Design review of an antibody Fv against a Candidatus Lokiarchaeota glutaredoxin

Target glutaredoxin: MYEDIDFIEEDGKIATNELTVFALSTCGFCRRGLNFLRENEVKFRYVYVDKIDIEKKSKIKESLKKKFNRRVAFPFLVCNDEKAIVGFVKSDWEEICGL

Starting Fv: VH: QVQLPESGPRLVKPSETLSLTCSVSGESISSSRYAYTWIRQHPGKGLEWIGNIYSNGITEYSPSLKTRLTISIDTSKNQFYLRLNSATAADTAVYYCARDNHNGLIVEANEEPETVWGQGTTVTVSS VL: DIVMTQSPLSLPVTPGEPASISCRSSQSQVDDDVTVDYDWYLQKPGQSPQLLIYLDDRRLSGVPDRFSGSGSGTYFTLKISRVEAEDVGVYYCMQDAPGLWTFGQGTKVEIK

The two are predicted to dock like this:
Amino acid sequence: MYEDIDFIEEDGKIATNELTVFALSTCGFCRRGLNFLRENEVKFRYVYVDKIDIEKKSKIKESLKKKFNRRVAFPFLVCNDEKAIVGFVKSDWEEICGL
Amino acid sequence: QVQLPESGPRLVKPSETLSLTCSVSGESISSSRYAYTWIRQHPGKGLEWIGNIYSNGITEYSPSLKTRLTISIDTSKNQFYLRLNSATAADTAVYYCARDNHNGLIVEANEEPETVWGQGTTVTVSS
Amino acid sequence: DIVMTQSPLSLPVTPGEPASISCRSSQSQVDDDVTVDYDWYLQKPGQSPQLLIYLDDRRLSGVPDRFSGSGSGTYFTLKISRVEAEDVGVYYCMQDAPGLWTFGQGTKVEIK
Repeated sequence: MYEDIDFIEEDGKIATNELTVFALSTCGFCRRGLNFLRENEVKFRYVYVDKIDIEKKSKIKESLKKKFNRRVAFPFLVCNDEKAIVGFVKSDWEEICGL
Repeated sequence: QVQLPESGPRLVKPSETLSLTCSVSGESISSSRYAYTWIRQHPGKGLEWIGNIYSNGITEYSPSLKTRLTISIDTSKNQFYLRLNSATAADTAVYYCARDNHNGLIVEANEEPETVWGQGTTVTVSS
Repeated sequence: DIVMTQSPLSLPVTPGEPASISCRSSQSQVDDDVTVDYDWYLQKPGQSPQLLIYLDDRRLSGVPDRFSGSGSGTYFTLKISRVEAEDVGVYYCMQDAPGLWTFGQGTKVEIK
């Protein structure tokens, strides 16, 4: 599903869950979400889907839509490939991180 | 089974506030997995979305109603509410509450939409 | 403003025959990075609306397989391969966008 994606890895002391953030480089809410994870020392990986080729971007969007039965919007936070949060909502992101 | 009965005054005078309550039974409304929704249906016309609320108090309002509209939630009473100020005859409709996971903020892999509607309540705005 | 236009608005049918309802949005996706979806609802006489099709073409569990959805961009279709008497009611398409739902005006399906 994501095998050909060069995710940016960010280390952190809090690694309870495997977190992947799909984001847009021009999105203020995406930057707020990524900075929230950095400030709280949470381990995660991310990709800016607007910075990869259009075929890979389209495959990511279709894969997320199919897996979660949900329209795609960014930031899209995936937890352990089982749960996702659509959009940056601080209280929900705190909960999924164990904060 | 989950049920969402609507309640409130069935007759509202022009310029007064239309107020409705949706009482949720069979489950707690404290979950971020659901959007809690108000929809109305005008006489002889189709459906119109009013707005959503989530358990954390975030709201989304129809642009056409936003200036008169307040949706609120009380998780301790398992209820959410509609207030529409400055009622006119154009607000006469059947009002439905609903909840669904299709527009929830948290979603789970391979989970199908689950939408539950109330039975609807008619509100008439008239002198 | 987004306008959802259904056609036809009234659809008399003979049981056993196919039926088709179309829905057109006045506006395609506003932002390439945000998706919108189209849902189909049925409101049977005296009942609340019920979801049939979501995410453009996915049939909800328990909905008979004679119902199917299709389309792309601004044009979407609901098909009933063999209409049954229990299929009467008003069908609504809905555009599901972040923070905004827009319903079509409805198509009344009734037996001839």

The site combined a target strand, Glu82 to Val86, with a basic helix and loop spanning Lys57 to Arg71. Heavy CDR3 paired with that strand through the backbones of Leu105, Val107 and Ala109, while light-chain aspartates formed salt bridges to target Lys57, Lys65 and Arg71. Binder residues are marked heavy or light and numbered sequentially along each chain. All structures and binding effects here are model predictions, and experiments might show something different.

The first candidate, heavy p.Asn110Leu, was predicted to destabilize the complex greatly. Leucine kept the backbone hydrogen bond to target Lys67 and added packing against it, while light Thr35 lost its backbone pairing with target Val72. These small shifts did not explain so large a penalty, and the starting design remained the incumbent.

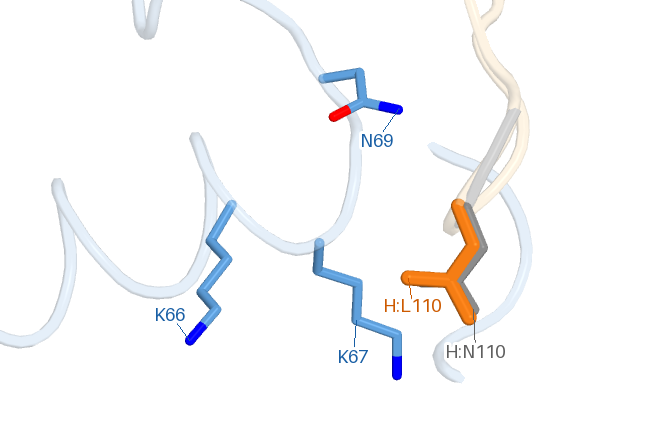
Heavy p.Asn110Leu is shown near target Lys66, Lys67 and Asn69, with the old side chain gray, the new one orange and target residues blue. Here and below, any dashes link polar atoms that lie close in one sampled model; the discussion ignores those that don't recur across predictions.

With heavy p.Asn103Asp + p.Ile106Asp + p.Ala109Asn + light p.Asp33Trp, predicted affinity was far lower. No reliable pose emerged, so the new contacts were unknown. Heavy Ile106 had rested against target Lys83 and Asp92, heavy Ala109 against target Lys67, Phe68 and Glu82, and light Asp33 had bridged to target Lys57. Making packed positions polar or removing that charge may have contributed.

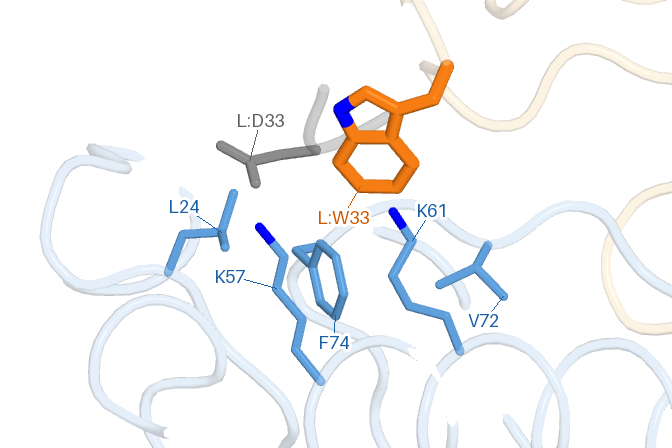
Light p.Asp33Trp is laid onto the incumbent's pose near target Leu24, Lys57 and Lys61.

Heavy p.Gly104Lys + p.Leu105Phe + p.Glu108Asp + light p.Val34Ser made the modelled interaction much weaker. Heavy Lys104 lost glycine's backbone hydrogen bond to target Arg70, and heavy Phe105 still touched target Val89 but no longer paired with Val86. Heavy Asp108 gained a salt bridge to target Lys83, and light Ser34 stayed peripheral. The lost backbone bonds were a plausible cause, though no mutation was isolated.

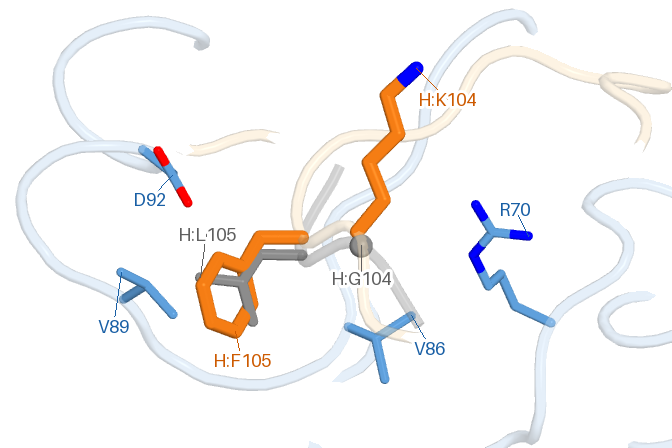
Heavy p.Gly104Lys + p.Leu105Phe is shown with target Arg70, Val86, Val89 and Asp92.

The combination heavy p.Asn103Glu + light p.Tyr54Glu + p.Leu55Tyr + p.Arg58Glu was predicted to be strongly deleterious. Heavy Glu103 gained a salt bridge to target Arg71, and light Tyr55 bonded to the backbone of target Asn69 and Arg70. However, light positions 54 and 58 largely let go of target Asn69, and heavy Ser32 lost its bond to target Asp92. Adding acids opposite a basic surface was apparently not enough.

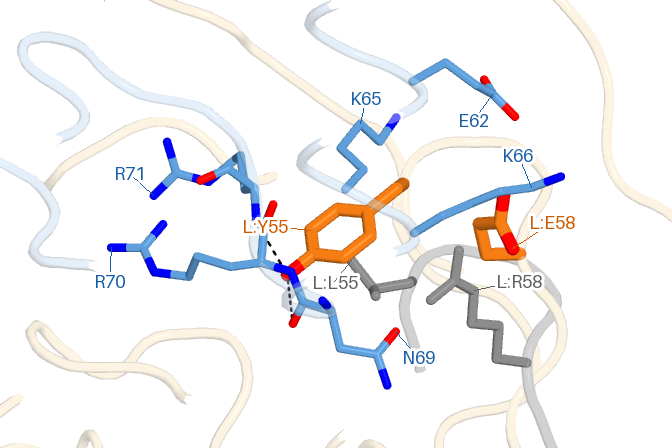
Light p.Leu55Tyr + p.Arg58Glu appears beside target Lys65, Lys66, Asn69, Arg70 and Arg71.

Predicted affinity was also far lower for heavy p.Val107Asn. Valine had packed against target Phe68, Arg70 and Ala84. Asparagine kept the backbone pairing and hydrogen-bonded to Arg70, but gave up the packing on Phe68 and Ala84, suggesting that an amide suited this partly nonpolar spot poorly.

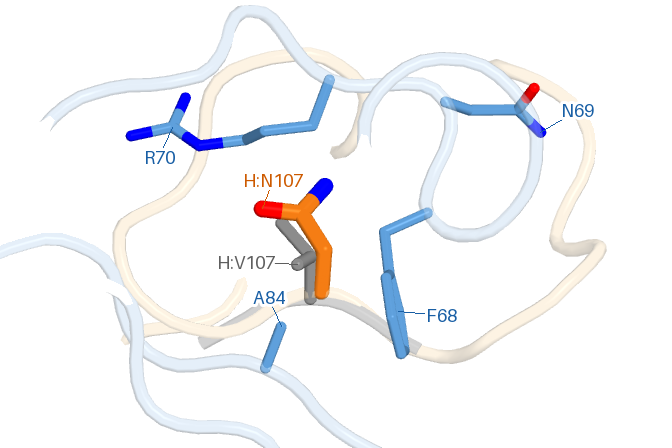
Heavy p.Val107Asn is drawn with target Phe68, Asn69, Arg70 and Ala84.

Heavy p.Ile106Val was predicted to stabilize the complex and became the incumbent. Valine kept the contacts with target Lys83 and Asp92 and added Ile85, so the shorter, still beta-branched side chain may have fitted the strand better. Light Thr35 again lost its backbone pairing with target Val72, which made that loss an unlikely explanation for the first candidate's result.

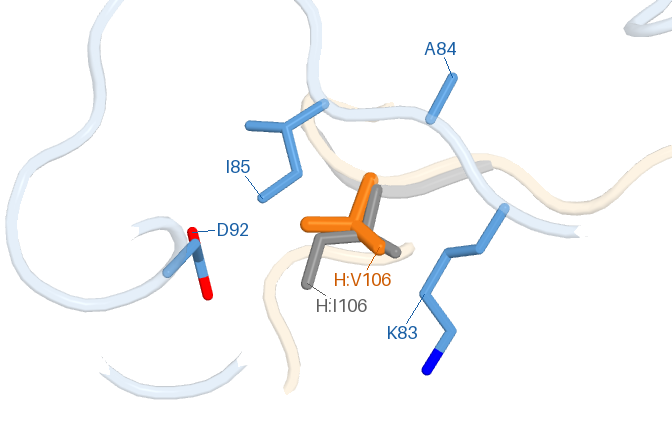
Heavy p.Ile106Val is shown against target Lys83, Ala84, Ile85 and Asp92.

Light p.Val34Tyr + p.Asp37Glu was predicted to be neutral and was not retained. Before and after, light position 34 only grazed target Lys61, and position 37 only grazed target Lys65 and Arg71. Such loose contact probably left room for larger side chains.

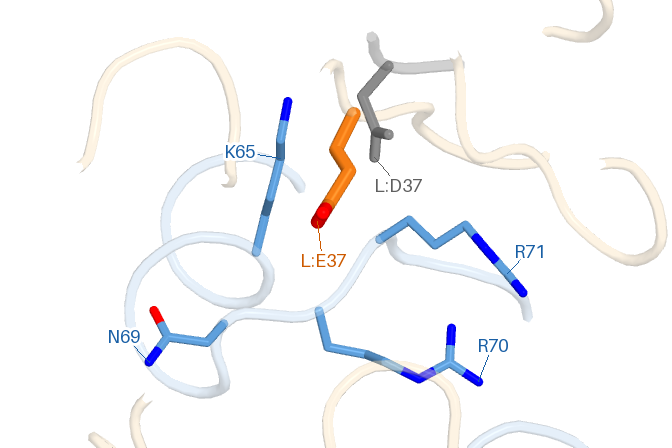
Light p.Asp37Glu appears with target Lys65, Asn69, Arg70 and Arg71.

The modelled interaction got weaker with heavy p.Asn103Ser. Asparagine had only brushed target Arg70 and Arg71, whereas serine made a backbone hydrogen bond to Arg70. Neighbouring heavy His102 lost its bond to the backbone of target Asn69, an exchange that did not clearly explain the decline.

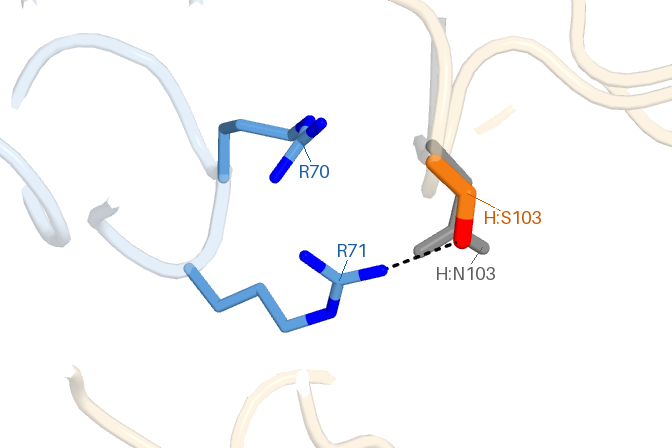
Heavy p.Asn103Ser is shown beside target Arg70 and Arg71.

Heavy p.Glu108Pro was predicted to destabilize the complex severely. Neither residue made much contact with the target, but heavy Val106 lost its packing on target Lys83 and Ile85, and heavy Val107 its packing on target Ala84. Proline's constrained backbone may have distorted the paired stretch, outweighing a new salt bridge from light Asp32 to target Lys57.

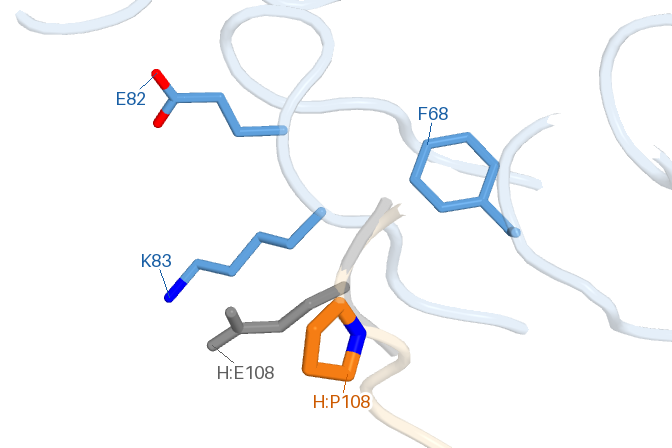
Heavy p.Glu108Pro is drawn near target Phe68, Glu82 and Lys83.

Light p.Asp96Glu left predicted affinity about unchanged, and the incumbent stood. Both acids lay against target Arg71 and formed a salt bridge with it, so the flexible arginine seemed to accept either length.

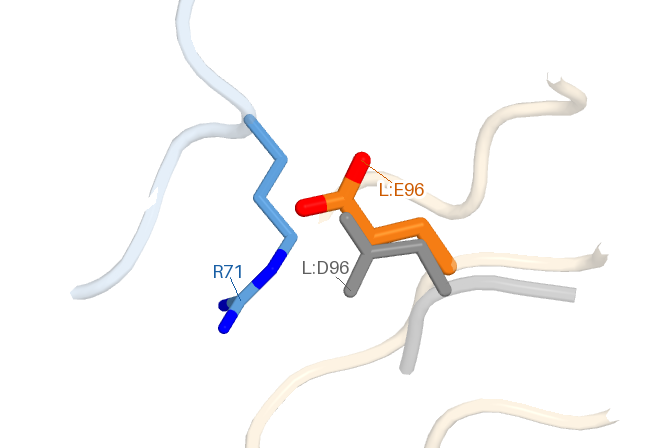
Light p.Asp96Glu is shown with target Arg71.

For heavy p.Asn103Ser + p.Val107Ala, predicted affinity was higher, and both mutations were carried forward. Heavy Ser103 had no stable target contact. Heavy Ala107 stopped packing on target Ala84 but kept the backbone bond to it and the packing on Phe68 and Arg70. Target Arg70 gained backbone hydrogen bonds from heavy Asn101 and Val106 and a salt bridge from heavy Glu111. Because the serine alone had been predicted to be deleterious on the same incumbent, the gain pointed to alanine, at least alongside serine. A smaller nonpolar side chain may have let the loop settle around Arg70.

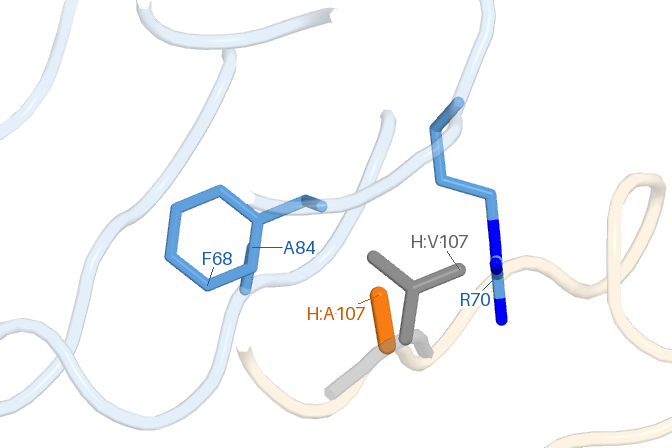
Heavy p.Val107Ala appears with target Phe68, Arg70 and Ala84.

Heavy p.Leu105Phe + p.Val106Ala + light p.Asp37Phe + p.Leu55Ile was predicted to be highly deleterious. This candidate could not be placed on the target with confidence. In the incumbent, light Asp37 bridged to target Lys65, which phenylalanine could not do, while heavy Val106 contacted target Asp92 and light Leu55 lay across the target's basic loop. Any of the mutations could have been responsible.

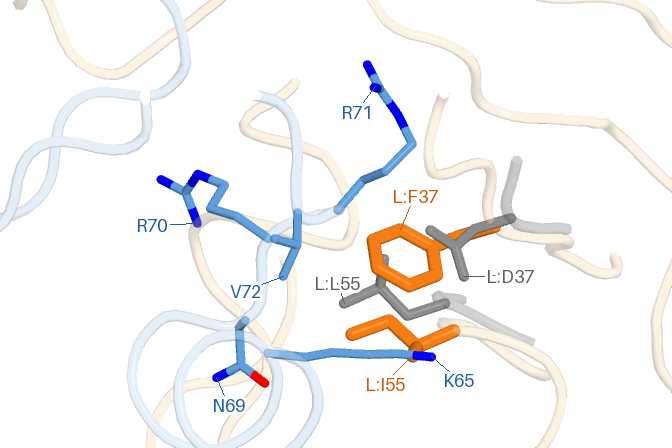
Light p.Asp37Phe + p.Leu55Ile is overlaid on the incumbent's pose near target Lys65, Asn69, Arg70 and Arg71.

The modelled interaction became much weaker with light p.Asp33Tyr + p.Leu55Glu. Light Tyr33 traded a salt bridge to target Lys57 for broader packing that reached Asp50 and Phe74. Light Leu55 had covered target Lys65, Asn69, Arg70 and Arg71, but glutamate kept only Asn69, and light Asp56 lost its bridge to target Lys65. The extra aromatic contact apparently did not make up for these losses.

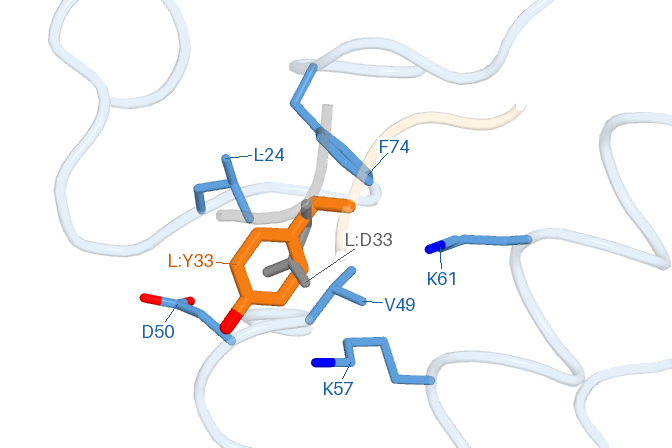
Light p.Asp33Tyr is drawn among target Leu24, Asp50, Lys57 and Phe74.

Heavy p.Leu105Pro + p.Pro113Val + light p.Arg58Asn + p.Trp101Tyr was predicted to be beneficial and became the incumbent. Heavy Pro105 preserved the backbone bond to target Val86, and heavy Val113 gained packing on target Asn69. Light Asn58 gave up arginine's hydrogen bonds to target Lys65 and Asn69, heavy Glu111 lost its bridge to target Arg70, and light position 101 had no lasting target contact either way. A stiffer loop or the new packing may have helped, but the effects could not be separated.

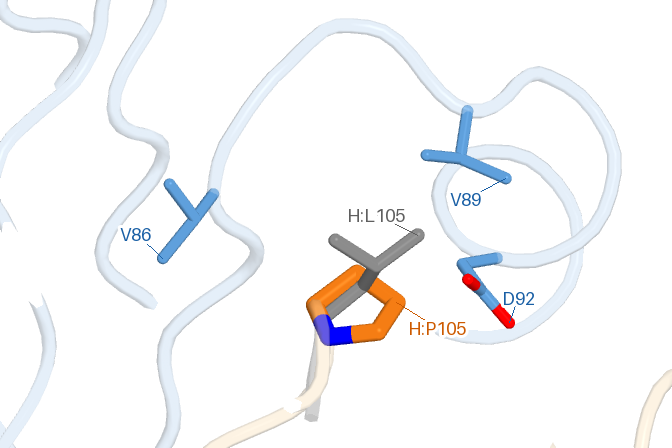
Heavy p.Leu105Pro is shown with target Val86, Val89 and Asp92.

Heavy p.His102Arg + p.Pro105Leu + p.Ala107Val + light p.Ala97Tyr gave far lower predicted affinity. Strand pairing survived, heavy Val107 regained packing on target Ala84, and light Tyr97 made no steady contact. Heavy Arg102 gained a backbone hydrogen bond to target Arg70, but heavy Arg33, Asn101 and Val106 lost theirs. This fitted the idea that alanine made room around Arg70, without isolating it.

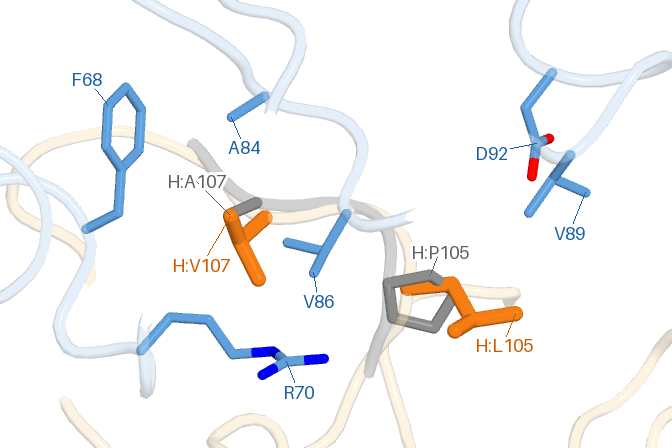
Heavy p.Pro105Leu + p.Ala107Val appears with target Phe68, Arg70, Ala84 and Val86.

The best design carried heavy p.Asn103Ser + p.Leu105Pro + p.Ile106Val + p.Val107Ala + p.Pro113Val + light p.Arg58Asn + p.Trp101Tyr. Its predicted affinity was far higher than that of the starting Fv, and its interface was modelled with confidence.

Final Fv: VH: QVQLPESGPRLVKPSETLSLTCSVSGESISSSRYAYTWIRQHPGKGLEWIGNIYSNGITEYSPSLKTRLTISIDTSKNQFYLRLNSATAADTAVYYCARDNHSGPVAEANEEVETVWGQGTTVTVSS VL: DIVMTQSPLSLPVTPGEPASISCRSSQSQVDDDVTVDYDWYLQKPGQSPQLLIYLDDNRLSGVPDRFSGSGSGTYFTLKISRVEAEDVGVYYCMQDAPGLYTFGQGTKVEIK

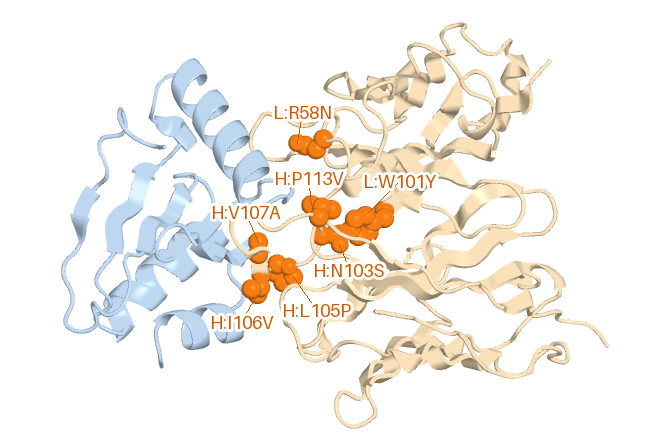
The whole final complex is shown with the target pale blue, the binder pale orange and side chains that differ from the start as orange spheres.

Overall, the predictions favored a heavy CDR3 whose backbone paired with target Val86, Ala84 and Glu82 through positions 105, 107 and 109, and surrounded target Arg70 with hydrogen bonds. The preferred heavy loop carried compact residues: Gly104, Pro105, Val106, Ala107 and Ala109, with the clearest evidence for valine at 106 and alanine at 107. On the light chain, the favored design kept acids at 32, 37, 56 and 96 facing target Lys57, Lys65 and Arg71, with light Tyr54 and Leu55 against target Asn69. The predictions argued against asparagine at heavy 107, proline at heavy 108 and leucine at heavy 110. Aromatics at heavy 105 or light 33 and replacements of light Leu55 also fared poorly, though only tested alongside other mutations.